# Minibinder design against a decaprenol phosphatase

The target was 5'-phosphoribosyl-monophospho-decaprenol phosphatase from Actinomycetes.

Target sequence: MDVETRLLIILQRATGRPLGLASARGLSHAGEHAGAWLSVAALGAVADRERREDWVRAWVAVLVSHAASVVVKRLVRRVRPRHDAVTVHVQTPSRWSFPSSHAASTTTAAVVLAPLVGRWAFALPAMMAWSRMVLGVHYLTDVLSGAALGVTIGAASERCRTALQR

Starting minibinder: SELKEEIKEKIKELKKYGKYLFLAKEFLKLVDEIEKAFESGDKEELKKAVEKLQDFIDYHQLPGFYKANGIVENILKKLD

Predicted starting complex, target first:
Amino acid sequence: MDVETRLLIILQRATGRPLGLASARGLSHAGEHAGAWLSVAALGAVADRERREDWVRAWVAVLVSHAASVVVKRLVRRVRPRHDAVTVHVQTPSRWSFPSSHAASTTTAAVVLAPLVGRWAFALPAMMAWSRMVLGVHYLTDVLSGAALGVTIGAASERCRTALQR
Amino acid sequence: SELKEEIKEKIKELKKYGKYLFLAKEFLKLVDEIEKAFESGDKEELKKAVEKLQDFIDYHQLPGFYKANGIVENILKKLD
């Protein structure tokens, strides 16, 4: 049994009780196709005229992050965790686990939305990573690679935002 | 048989949910191929048709495909 599978077993045993699973499912649902993050950015663009362009850039960055993760999944085609001791608690839109789309879009959202909604946004990537692993659908390297992709896209977007404001 | 009846019900579910999916026309075309393969009685033809739908789902990964993916995986498990 490899180290990544052992980690999933430990996480499910430690935090996979009814309240933990309910929390993980709620977080996972919010991150489906980046839905919650895209919605927040869209609402900000409507409600905050003063910073509308920043909200639109955030929306675009999150969408790009999600799309990029889907493209990489098609190339890598890593199968999701399968082991008798790992329970799968949610449905997924495909077999492909690498990289985690939830981790990528959530990390991008944290980077691009933090200037708009506050630094608390940086807690979301860790919470999402936990959610996807405890639900049995991603390995640690899936969520870490997703976060790396998300930071890259988020950082590029932030450079464009600050350059254009000049 | 009990297995055949289970697969028949899964095909019905795919048709029911497929109407409301993104790319419904293409999705339902593939479900029609699965149904024809099922009616033929050829297990390998059925497996190939279901795998074709699985490849479509994996390629597009669209909203609404979560349940369809679960059904497809269940059918393939029953055919092994």

All structures and changes in binding described here were computed, and none was checked by experiment.

## The edges of the interface

Step 1 tested K67R in binder helix 4 against the starting design, the first reference, and its predicted annotation was affinity-neutral. The lysine had only grazed target Q91. Arginine kept the positive charge, but the variant could not be placed reliably on the target, and it was set aside.

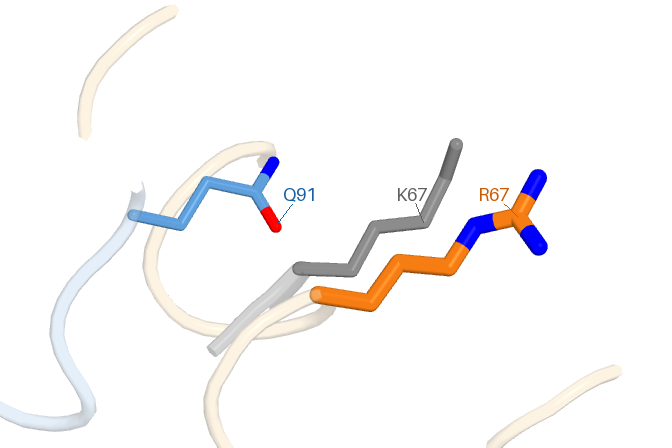
K67R beside target Q91, with the old side chain in gray, the new one in orange and target residues in blue. Each close-up shows one of several predicted models, with close polar atoms joined by dashes; the text goes by what most predictions agree on, which may be fewer bonds.

In step 2, the modelled complex carrying I57L, in binder helix 3, appeared as stable as the reference. Isoleucine and leucine are hydrophobic isomers, and each just brushed target P93. Isoleucine stayed.

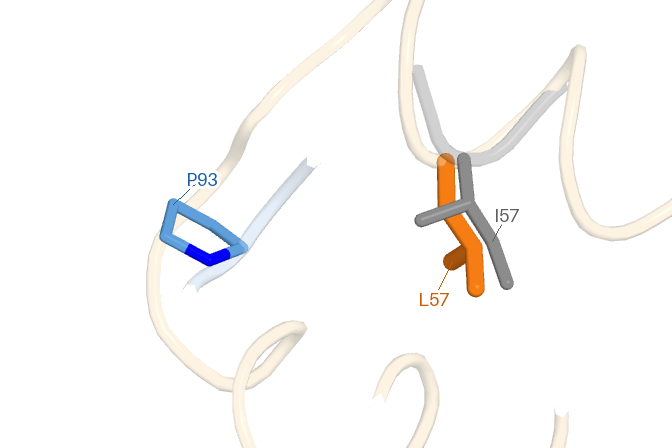
I57L beside target P93.

Step 3 introduced H60L in helix 3, and the predicted binding outcome was a loss. The histidine had made only marginal contact with target R74, and the leucine variant had no dependable bound structure. A polar side chain may suit that charged neighbor better, though so faint a contact explains little.

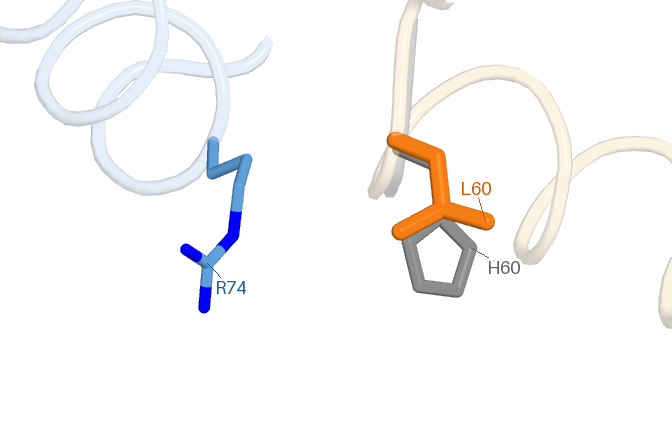
H60L beside target R74.

Step 4 combined I57L with L62Q, in the loop after helix 3, and the variant was predicted to be a worse binder than the reference. Both original residues had lightly touched target P93, and L62 also reached target H33. The variant's placement was uncertain. Since I57L alone had been neutral, suspicion fell on the polar glutamine, although it was never tested separately.

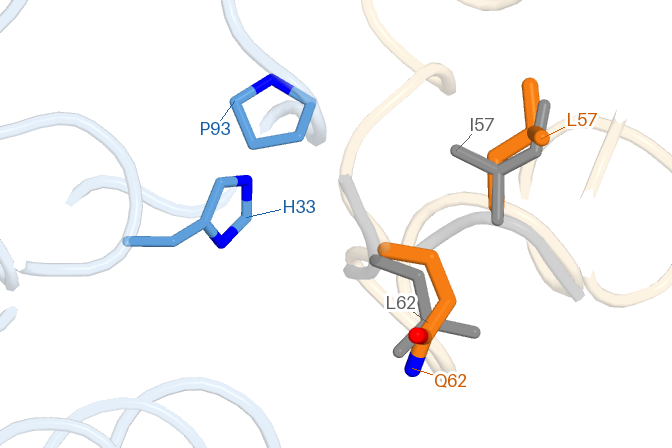
L62Q and I57L with target H33 and P93.

## Facing the target's loop around P93

When Q61Y was introduced into the binder's loop in step 5, the computed complex was tighter. Glutamine had rested against target S94 alone. Tyrosine kept that contact, extended to target H33, H66, V70, K73 and P93, and hydrogen-bonded to H33 through its backbone. Its broad ring probably filled space between the target's helix and loops that glutamine had left empty. This variant became the reference.

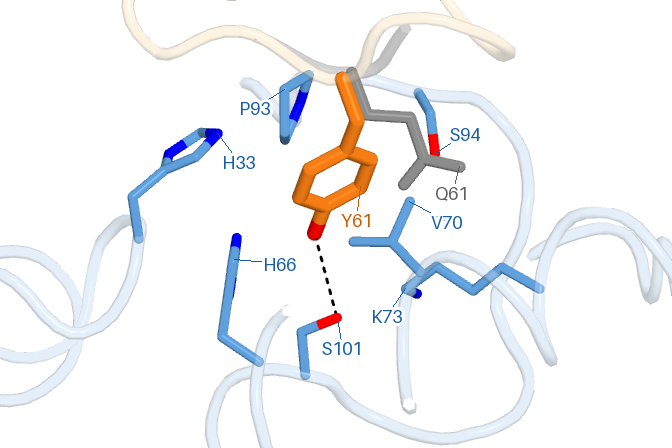
Q61Y among target H33, H66, V70, K73, P93, S94 and S101.

Step 6 examined D58T in helix 3, and the prediction was sharply reduced binding. The aspartate had lain against target S94, R95 and W96, forming both a salt bridge with R95 and a hydrogen bond to its backbone. Threonine, uncharged and branched, cannot form that salt bridge, which plausibly explains why no convincing complex emerged. D58 was retained.

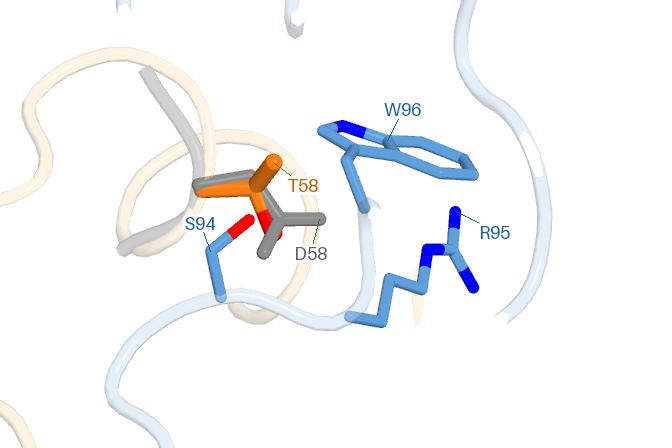
D58T with target S94, R95 and W96.

In step 7, the predicted annotation for Y66S in helix 4 was strongly affinity-enhancing. Tyrosine had spread across target E32, H33, Q91, T92 and P93. Serine touched less, staying against Q91 and T92 and hydrogen-bonding to E32, while neighboring binder F65 now settled onto P93. Removing the bulky ring may have let the helix seat better, so a wide footprint was no guarantee of a good fit. The reference now carried Q61Y and Y66S.

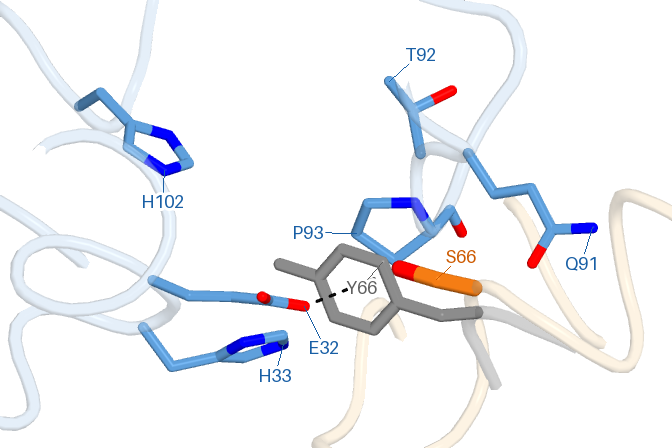
Y66S with target E32, H33, Q91, T92, P93 and H102.

Carrying I57W in step 8, the modelled complex appeared far less stable than the reference. Isoleucine had made glancing contact with target P93, and with tryptophan the binder had no trustworthy position. The large, rigid indole probably did not fit there.

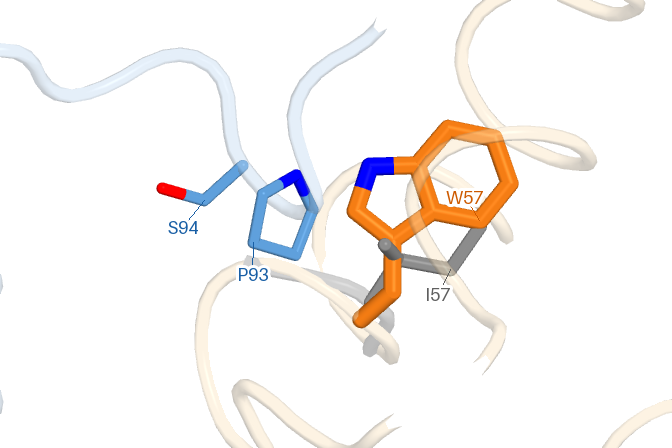
I57W beside target P93 and S94.

For F65L in helix 4, step 9, the predicted outcome was a large loss. Phenylalanine had pressed against target P93, whereas leucine hardly reached it. Aromatic rings pair well with proline, and hydrophobicity without that shape and reach seemed insufficient. F65 stayed.

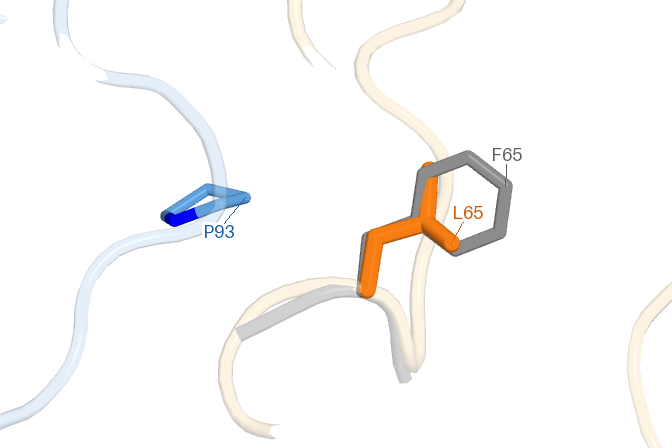
F65L beside target P93.

The I57M variant of step 10 was predicted to be a better binder than the reference, and replaced it. Methionine skimmed target P93 just as isoleucine had, so the contacts did not explain the gain. Its slender, flexible chain may have fitted a space that gained nothing from leucine and could not take tryptophan.

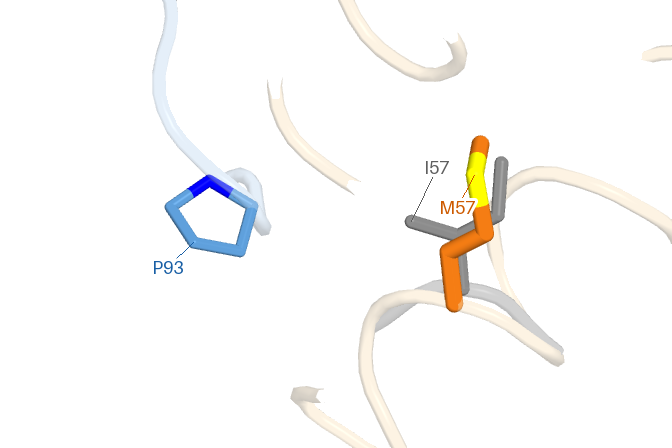
I57M beside target P93.

## Polar contacts along helices 3 and 4

With S66N in step 11, the computed complex was no tighter or weaker than the reference. Asparagine preserved serine's contacts with target E32, Q91 and T92, added a hydrogen bond to the Q91 backbone and reached P93. Binder Y61 also regained a backbone hydrogen bond to target H33, which had lapsed in the reference. New hydrogen bonds must repay the cost of displacing water, perhaps why these brought no benefit. Serine was kept.

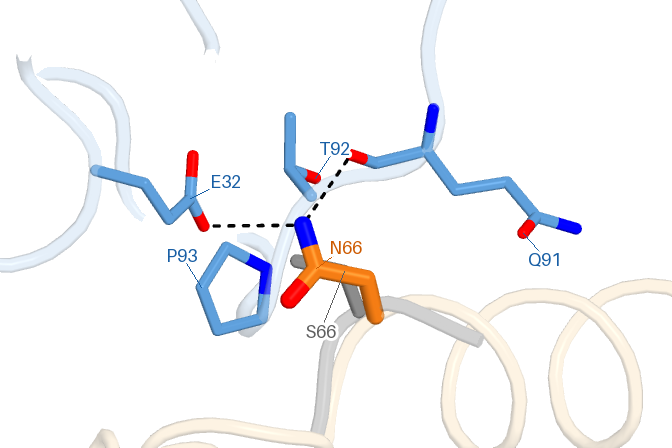
S66N with target E32, Q91, T92 and P93.

Step 12 tested D58E, and the prediction was reduced binding. Glutamate kept the salt bridge and backbone hydrogen bond with target R95 and added a hydrogen bond to W96. However, it no longer nestled against R95 and W96, and binder F65 lost its seat on target P93. The extra methylene probably shifted the binder. Together with D58T, this suggested that both charge and length mattered.

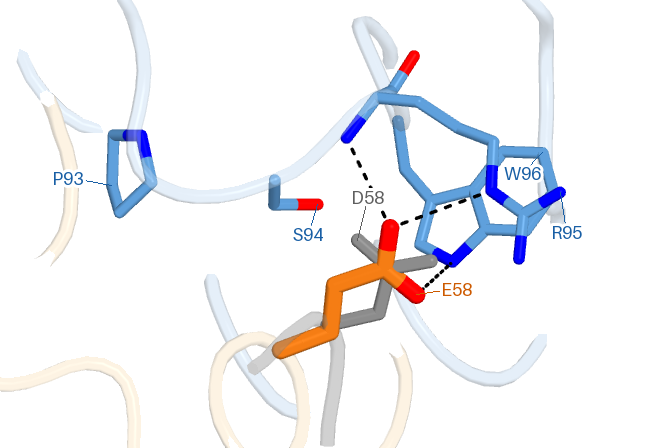
D58E with target P93, S94, R95 and W96.

Step 13 paired Y59F in helix 3 with S66Y, and the predicted annotation was affinity-reducing. F59 kept tyrosine's contact and backbone hydrogen bond with target R74. Y66 recovered its wide footprint and hydrogen-bonded to target H33 instead of E32, while the backbone bond to H33 passed from binder L62 to Y61. Given step 7, the returning ring was the likelier cause, but Y59F was not isolated. Neither substitution was kept.

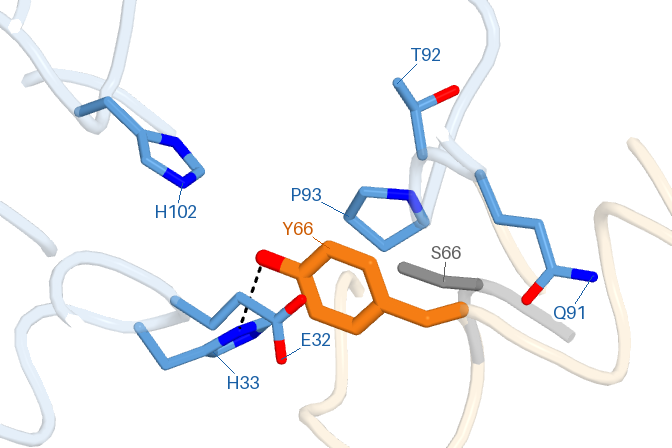
S66Y with target E32, H33, Q91, T92, P93 and H102.

Carrying Q54R in helix 3 and G70S in helix 4, the modelled complex of step 14 appeared more stable than the reference. R54 lay against target R95 as glutamine had, but brought like charges together, perhaps tolerated because binder D55 and D58 were nearby. Glycine had scarcely met target Q91, whereas serine leaned on it and formed a hydrogen bond. The bonds from binder L62 to target H33 and from binder S66 to target E32 disappeared. G70S offered the simpler explanation, but neither substitution could be credited alone. Both entered the reference.

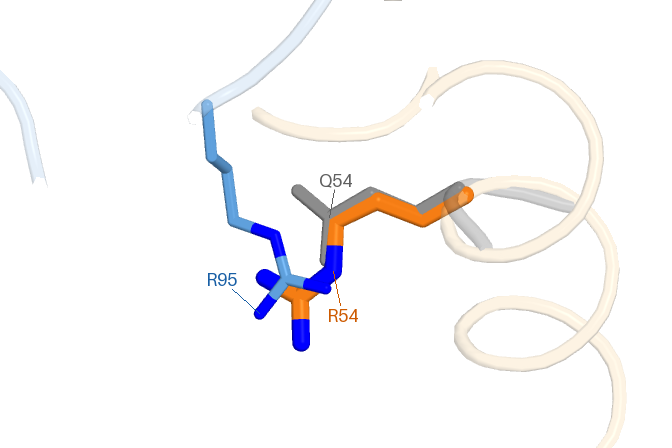
Q54R beside target R95.

## Helix 2 and the binder's loop

For K29E in helix 2, step 15, the predicted outcome was a wash. Neither lysine nor glutamate made lasting contact with the target, which probably explains why reversing the charge mattered so little. Lysine remained.

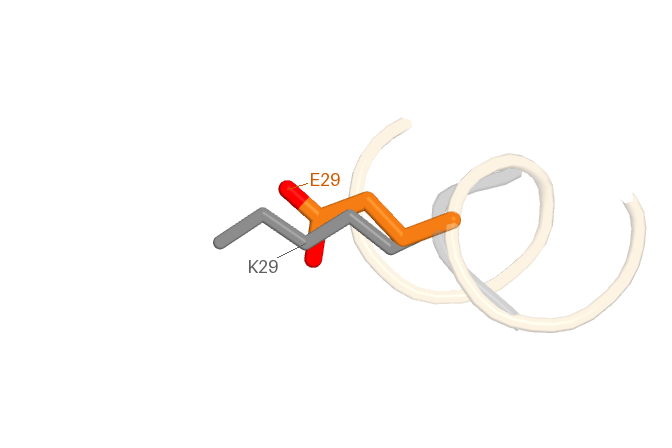
K29E, with no target residue close enough to be drawn.

The Y61D variant of step 16 was predicted to be a worse binder than the reference. Tyrosine had by then contacted target H33, H66, V70, K73, P93, S94 and S101. Aspartate hydrogen-bonded to H33 through both backbone and side chain, but otherwise met only V70 and P93. Those bonds apparently could not replace the surface covered by the ring.

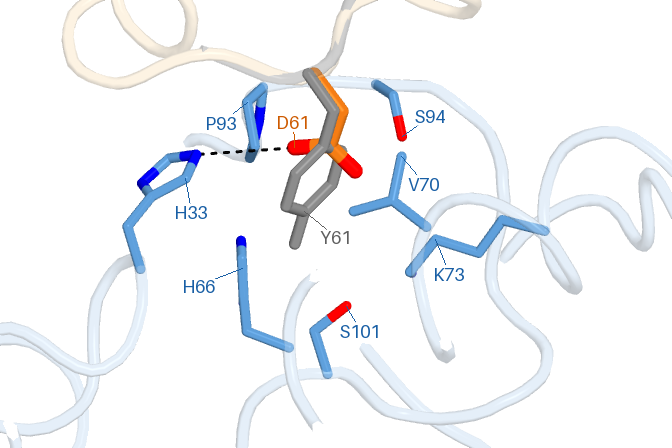
Y61D among target H33, H66, V70, K73, P93, S94 and S101.

When Y61L was introduced in step 17, the computed complex was much weaker. Leucine still met target V70, K73, P93 and S94, but lost H33, H66 and S101. It had neither tyrosine's reach nor aspartate's bonds to H33, which may explain why it fared worse than either. Y61 was retained.

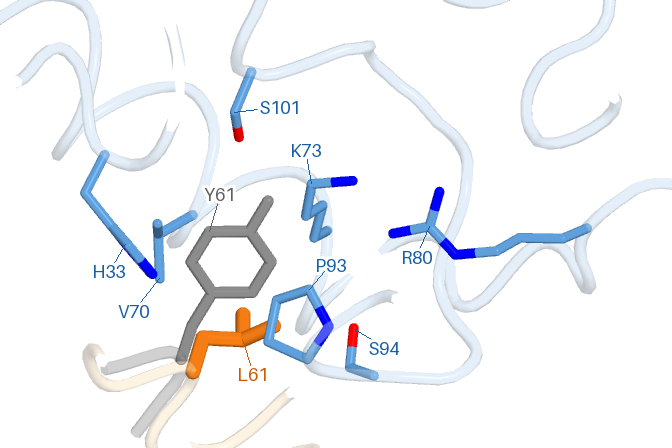
Y61L among target H33, V70, K73, R80, P93, S94 and S101.

## The whole interface

The best design was the reference established in step 14, carrying Q54R, I57M, Q61Y, Y66S and G70S. It was predicted to bind far better than the starting design, and its interface was modelled with confidence.

Final sequence: SELKEEIKEKIKELKKYGKYLFLAKEFLKLVDEIEKAFESGDKEELKKAVEKLRDFMDYHYLPGFSKANSIVENILKKLD

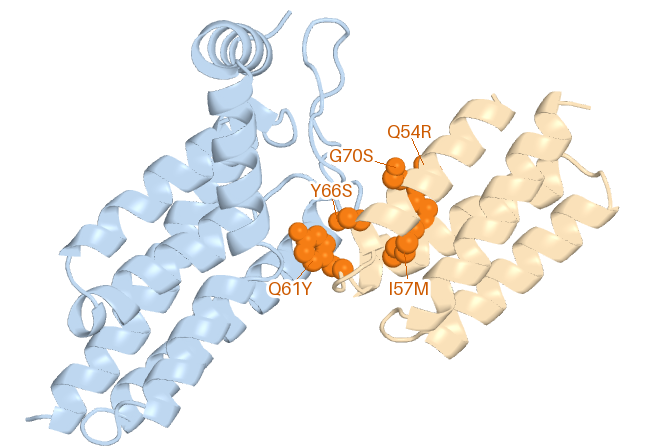
The final complex, with the target in pale blue, the binder in pale orange and side chains that differ from the start as orange spheres.

The predictions favored a binder that gripped the target's loop from Q91 to W96 and reached the helix bearing V70. Three binder positions stood out: a short acidic side chain at 58 for target R95, a tyrosine at 61 spanning the target's helix and loops, and an aromatic ring at 65 against target P93. Methionine was preferred at 57, and a small polar residue, serine or asparagine, at 66. Serine at 70 and arginine at 54 were supported only as a pair.

Other contacts persisted without being tested alone: binder D55 formed a salt bridge with target R95, binder Y59 met target R74, binder P63 met target H33, and binder N69 hydrogen-bonded to the backbone of target T92.

The predictions argued against bulky rings at binder positions 57 and 66, smaller side chains at 61 and 65, a longer or uncharged residue at 58, leucine at 60 and, less certainly, glutamine at 62. They favored close fit around the target's loop over simply adding hydrogen bonds.